Mutating a minibinder against a Carnobacterium LXG domain-containing protein

The target was an LXG domain-containing protein from Carnobacterium, possibly a single domain of it.

Target sequence: MKNNINYYIQAVNTAITDTEDNGELLNEHFEVLRTALDNDKISEISIEQLTTIKEKFAAGTEKYRGINTTLNGLKPPIKVLGVHKQLLKAYQDFVEGCQAMTDSIDATKQSVDVEAFERSEKLQDESSDAMMKNIQRITKILF

Starting binder sequence: NEFEELAREIKEELEELEELEKKYKGRVSNPRFALLRLRFQFPILLYRAKNGDDDEEKLIEALKEIKKRLDKMIAKIKKKIEELEEEED

All structures and binding outcomes here were predicted by computation, and none was measured.

The first step was P31->Y, in the binder's second helix, where the proline had no stable contact with the target. In the prediction, this seemed to help binding, and the mutation was kept. The tyrosine made no stable contact either, but binder R32 gained a hydrogen bond to the backbone of target Q124, and binder L36 reached target M131. The benefit was probably indirect: replacing a conformationally restricted proline may have let the helix settle differently.

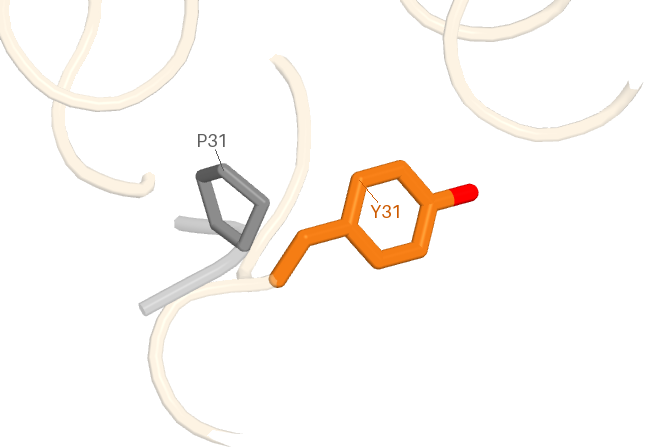
P31->Y, with the old side chain in gray and the new one in orange; target residues, blue in the close-ups, are too distant to appear here. These views use one predicted model apiece and draw its polar contacts as dashes; a bond that most other predictions lack is treated as absent in the text.

Next came Y47->R, farther along the same helix, where the tyrosine lay against target F143. Following this mutation, the binder was predicted to bind much more weakly than the best design so far, so Y47 stayed. Arginine still reached F143, but a flexible, charged side chain was probably a poor substitute for an aromatic ring beside that phenylalanine.

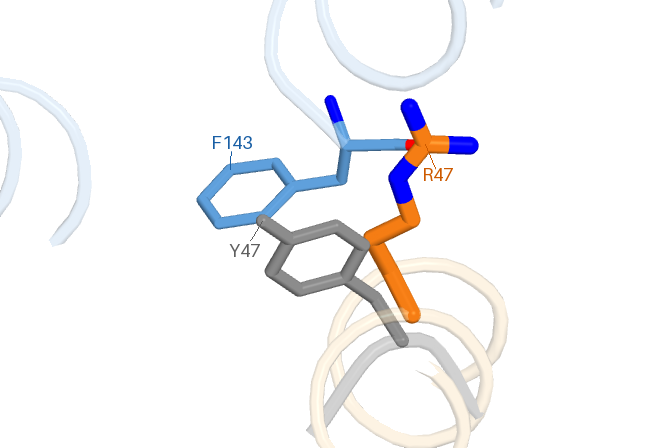
Y47->R beside target F143.

The third step combined K25->Q/L35->F/P43->K. Binder K25, in a loop, had no lasting contact, L35 grazed target M132, and P43 rested on target T139. The variant's predicted affinity decreased sharply, and it was dropped. Neither Q25 nor F35 held a contact, while K43 touched target T139 and F143. Binder R32 lost its salt bridge to target D125 and its hydrogen bonds to Q124 and S128. Those losses may have outweighed some new packing elsewhere, though no single mutation could be blamed.

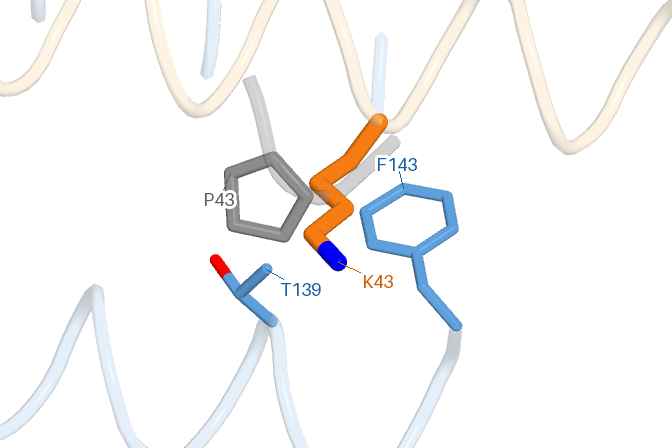
P43->K with target T139 and F143.

The binder was then changed by A34->Q/R37->I/R39->Q. A34 had brushed target E20, R37 had lain against I16 and formed a salt bridge with E20, and R39 had contacted M132 and Q136. What followed was a large predicted impairment, and the set was discarded. Q34 hydrogen bonded to target E20 and I37 touched I16, T17 and E20, but the salt bridge from position 37 was gone, and Q39 only skimmed the surface. Removing positive charge opposite an acidic face was one plausible cost.

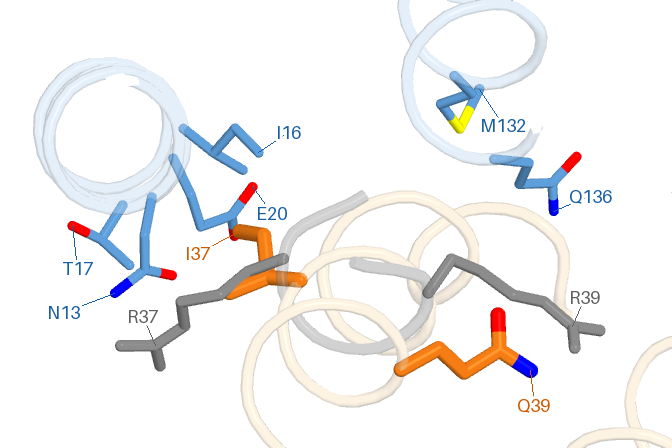
R37->I/R39->Q with target N13, I16, T17, E20, M132 and Q136.

In N30->Q/Y47->F/R48->M, the outgoing Y47 sat against target F143, while N30 and R48 made only glancing contact with target N27 and N6, respectively. Per the model, the combination probably impaired recognition severely, and it was not kept. Q30 remained marginal, F47 still met target F143, and M48 had no stable partner. Losing the tyrosine hydroxyl or the arginine charge could have mattered, but the contacts did not explain so large a drop.

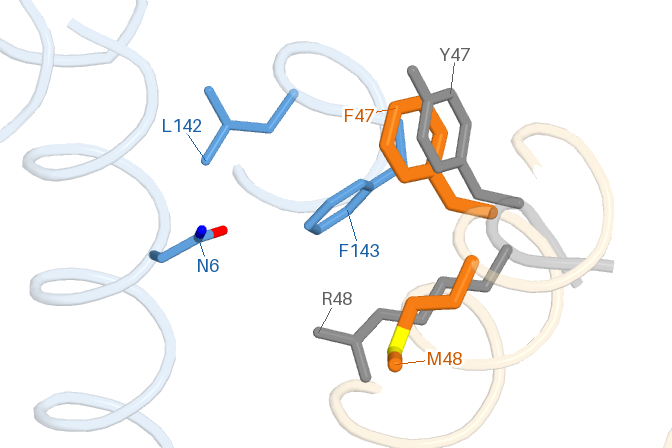
Y47->F/R48->M with target N6, L142 and F143.

The sixth step, N30->Y, replaced only the asparagine at the edge of target N27. This seemed not to matter for predicted binding, so the best design so far still carried just P31->Y. The tyrosine lay against target E24 and N27, and the binder shifted, bringing its Y24 to target E31 and its R27 to target F30. These added contacts brought no clear net benefit.

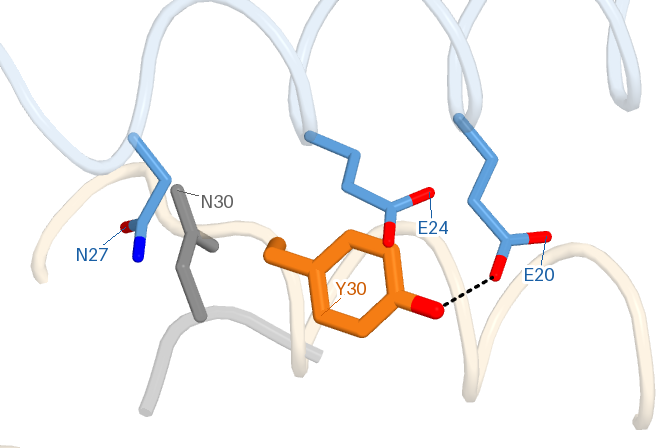
N30->Y with target E20, E24 and N27.

P43->A replaced the second-helix proline that rested on target T139. Following this mutation, the binder was expected to bind more strongly, and A43 was carried forward with Y31. Alanine touched both T139 and F143 of the target. It also restores the backbone NH that proline lacks, which likely suited the helix. Lysine had offered the same NH and contacts in the third step, so either small size mattered too or its companion mutations had masked a benefit.

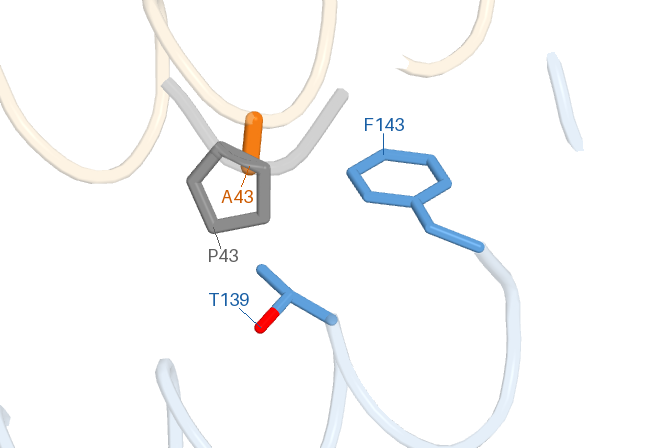
P43->A with target T139 and F143.

The eighth step was G26->P/N30->Y/F33->L. Loop residue G26 had no regular partner, N30 by now touched target G23 and hydrogen bonded to E24, and F33 sat among target T19, E20, F94, S128 and M131. The variant's computed affinity increased, and all three mutations joined the best design so far.

P26 only grazed target F30. Binder Y30 hydrogen bonded to target E20 and lay along G23, E24 and N27, while L33 kept T19, E20 and F94. The binder's loop also engaged, with R27 against target K122 and D125, and V28 against target F30. Proline may have stiffened the loop while the smaller leucine let the helix seat differently. Since N30->Y alone had been neutral in an earlier background, the credit belonged to the combination.

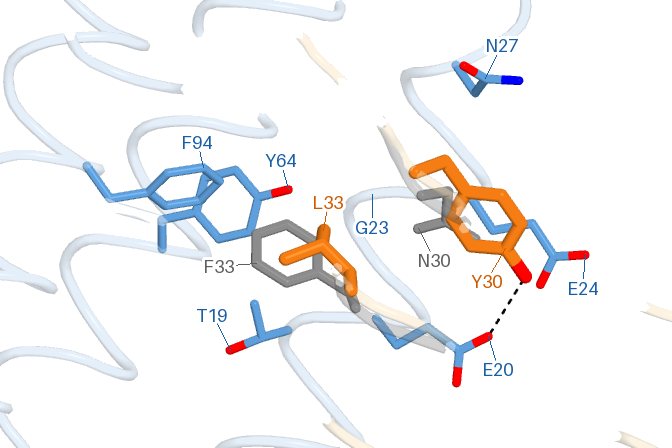
N30->Y/F33->L with target T19, E20, G23, E24, N27, Y64 and F94.

That binder was changed by L33->M, at the leucine touching target T19, E20 and F94. The modelled result was impaired binding, so leucine stayed. Methionine kept those partners and also reached target S128 and M131, as phenylalanine had, but binder R27 and V28 lost their recently gained packing. A longer reach at position 33 may have been at odds with the seating of the loop.

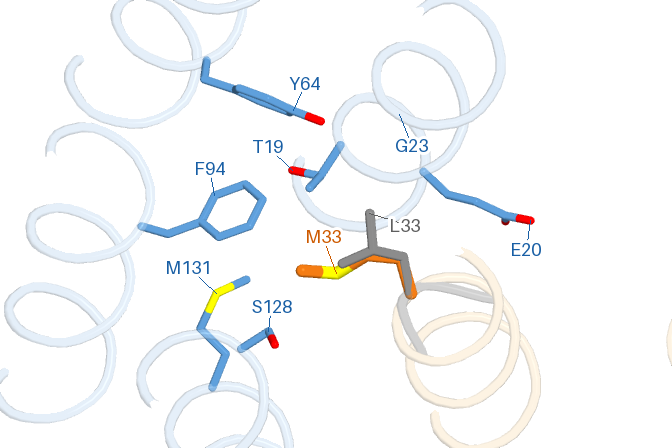
L33->M among target residues including T19, E20, F94, S128 and M131.

R32->Q replaced an arginine that formed a salt bridge with target D125, hydrogen bonded to its backbone and to S128, and leaned on S128 and M132. According to the model, this probably impaired recognition, and R32 was retained. Glutamine preserved the backbone bond and added one to target D129, but lost the salt bridge and the S128 hydrogen bond. Loop packing receded again. This acidic patch appeared to prefer a positive charge to a neutral donor.

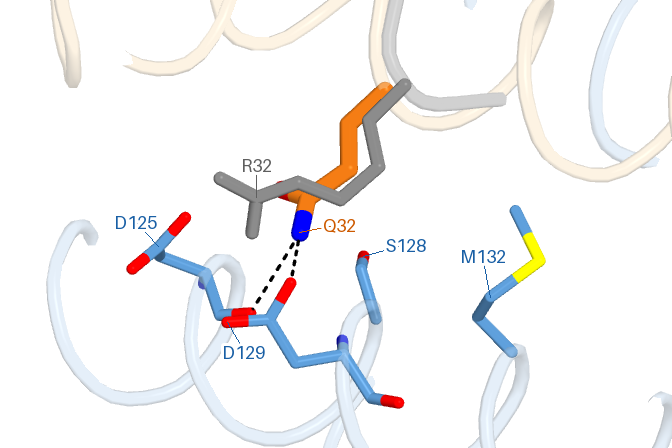
R32->Q with target D125, S128, D129 and M132.

The next step, A34->Y, put a large ring in place of an alanine that contacted target E20. It seemed to hurt predicted binding and was dropped. Tyrosine found no partner beyond E20, while binder R27 traded its packing at target K122 and D125 for a salt bridge with D38, and binder V28 left target F30. The extra bulk may have disturbed the fit for little return.

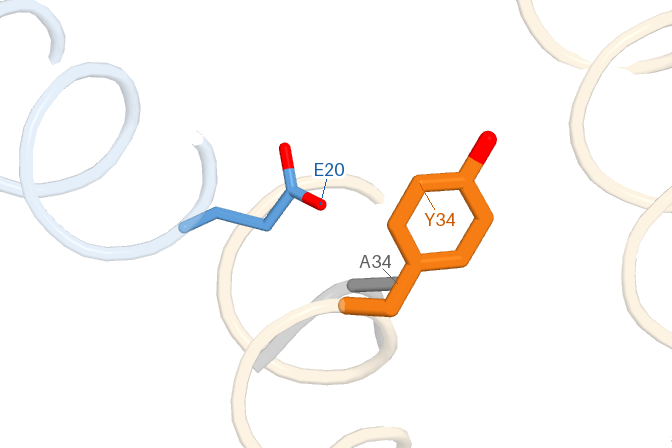
A34->Y beside target E20.

Then came R27->S/L36->F/K76->L. Binder R27 had touched target K122 and formed a salt bridge with D125, L36 had nestled among M131, M132 and I135, and K76, in the third helix, had just reached target E24. With these mutations, the binder was predicted to bind more weakly, and none was kept. S27 touched D125 without a salt bridge, F36 added target I16, and L76 had no stable contact. Binder L33 also lost target F94. Either lost charge or crowding could have contributed.

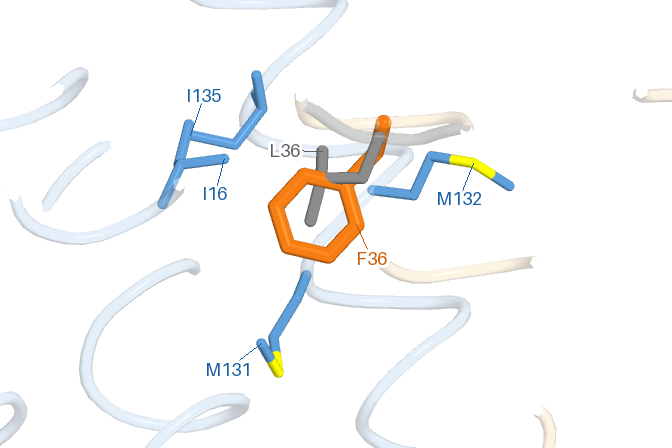
L36->F in the triple mutant, with target I16, M131, M132 and I135.

L36->F was also tried alone, again replacing the leucine against target M131, M132 and I135. This variant's modelled affinity decreased greatly, and L36 stayed. The ring gained target I16 but lost M131, and binder R27 and V28 lost packing. Phenylalanine was probably the wrong shape for this hydrophobic site. The milder loss in the preceding step suggested that its cost depended on the surrounding mutations.

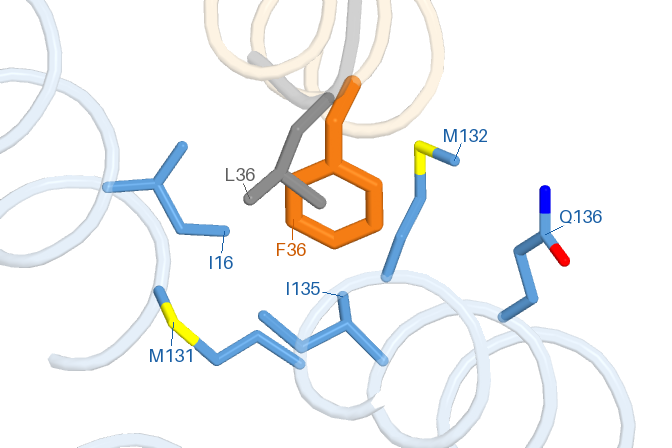
L36->F alone, with target I16, M131, M132, I135 and Q136.

The binder's loop was changed by V28->I, where valine contacted target F30, E121 and Q124. The predicted consequence was impaired binding, so valine remained. Isoleucine had the same partners, but neighboring binder R27 lost its packing against target K122 and D125 and approached target R34. The extra carbon may have nudged the loop enough to bring two positive charges together.

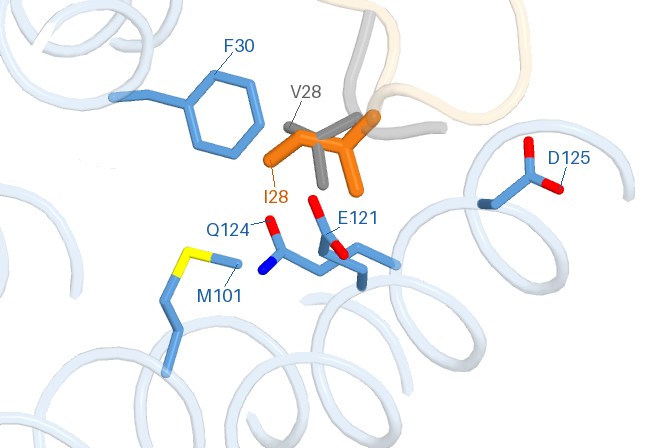
V28->I with target F30, M101, E121, Q124 and D125.

Another step combined R37->I/F40->H/I44->V. Binder R37 had formed salt bridges with target E20 and D21, F40 had sat among I9, V12, N13, I16, I135 and T139, and I44 had touched I9, N13 and F143. Per the model, recognition was probably badly impaired, and the set was rejected. The binder could not be placed reliably, so no new contacts could be read. Removing salt bridges while making the hydrophobic contacts smaller and more polar was a likely cause, though the individual effects were not separable.

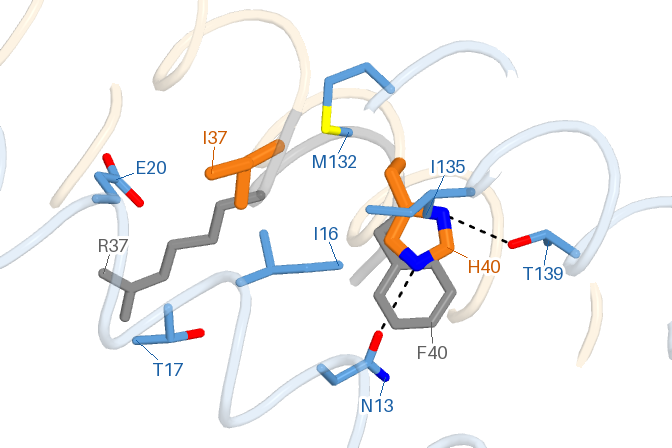
R37->I/F40->H with target N13, I16, T17, E20, M132, I135 and T139.

L36->E substituted glutamate for the leucine lying against target M131, M132 and I135. In the prediction, it seemed to hurt binding greatly, and it was discarded. Again, no trustworthy bound arrangement emerged. Burying a carboxylate among nonpolar side chains is costly, which probably explained the result.

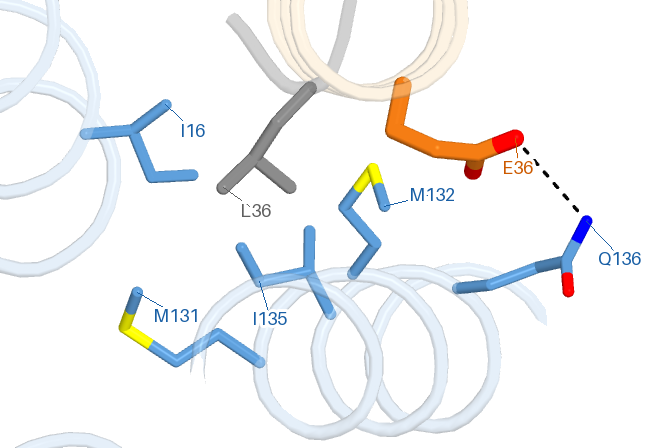
L36->E with target I16, M131, M132, I135 and Q136.

The best design overall carried G26->P/N30->Y/P31->Y/F33->L/P43->A. It was predicted to bind far better than the starting design, with a confidently modelled interface.

Final binder sequence: NEFEELAREIKEELEELEELEKKYKPRVSYYRLALLRLRFQFAILLYRAKNGDDDEEKLIEALKEIKKRLDKMIAKIKKKIEELEEEED

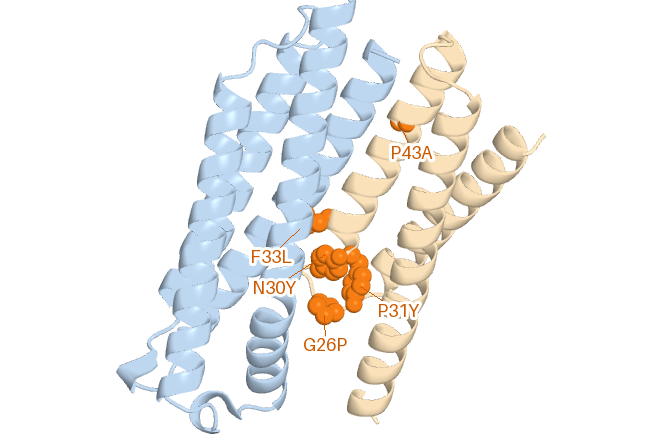
The whole final complex, with the target in pale blue, the binder in pale orange and the side chains that differ from the start as orange spheres.

For this target, the predictions favored a binder helix with a closely fitted hydrophobic face. That meant leucine at 33 against target T19 and F94, leucine at 36 against M131, M132 and I135, and phenylalanine at 40 spanning the target helices that carry I16 and I135. Around target F143, they favored a small, helix-friendly A43 together with I44 and an aromatic Y47. The case for F40 and I44 rested on their contacts and one combined step.

Beside that face, the predictions favored positive charge opposite the target's acids: binder R27 and R32 at D125, and R37 at E20 and D21, with only R32 tested alone. Binder R69 and K80 added salt bridges to target E20 and E31. Tyrosine was preferred to proline at 31, and P26, Y30 and L33 were favored as a set. The things to avoid were proline at 31 or 43, a negative charge at 36, arginine at 47, loss of the interface arginines, and longer or bulkier side chains at 28, 33, 34 and 36, which tended to loosen the modelled loop packing even when they added contacts of their own.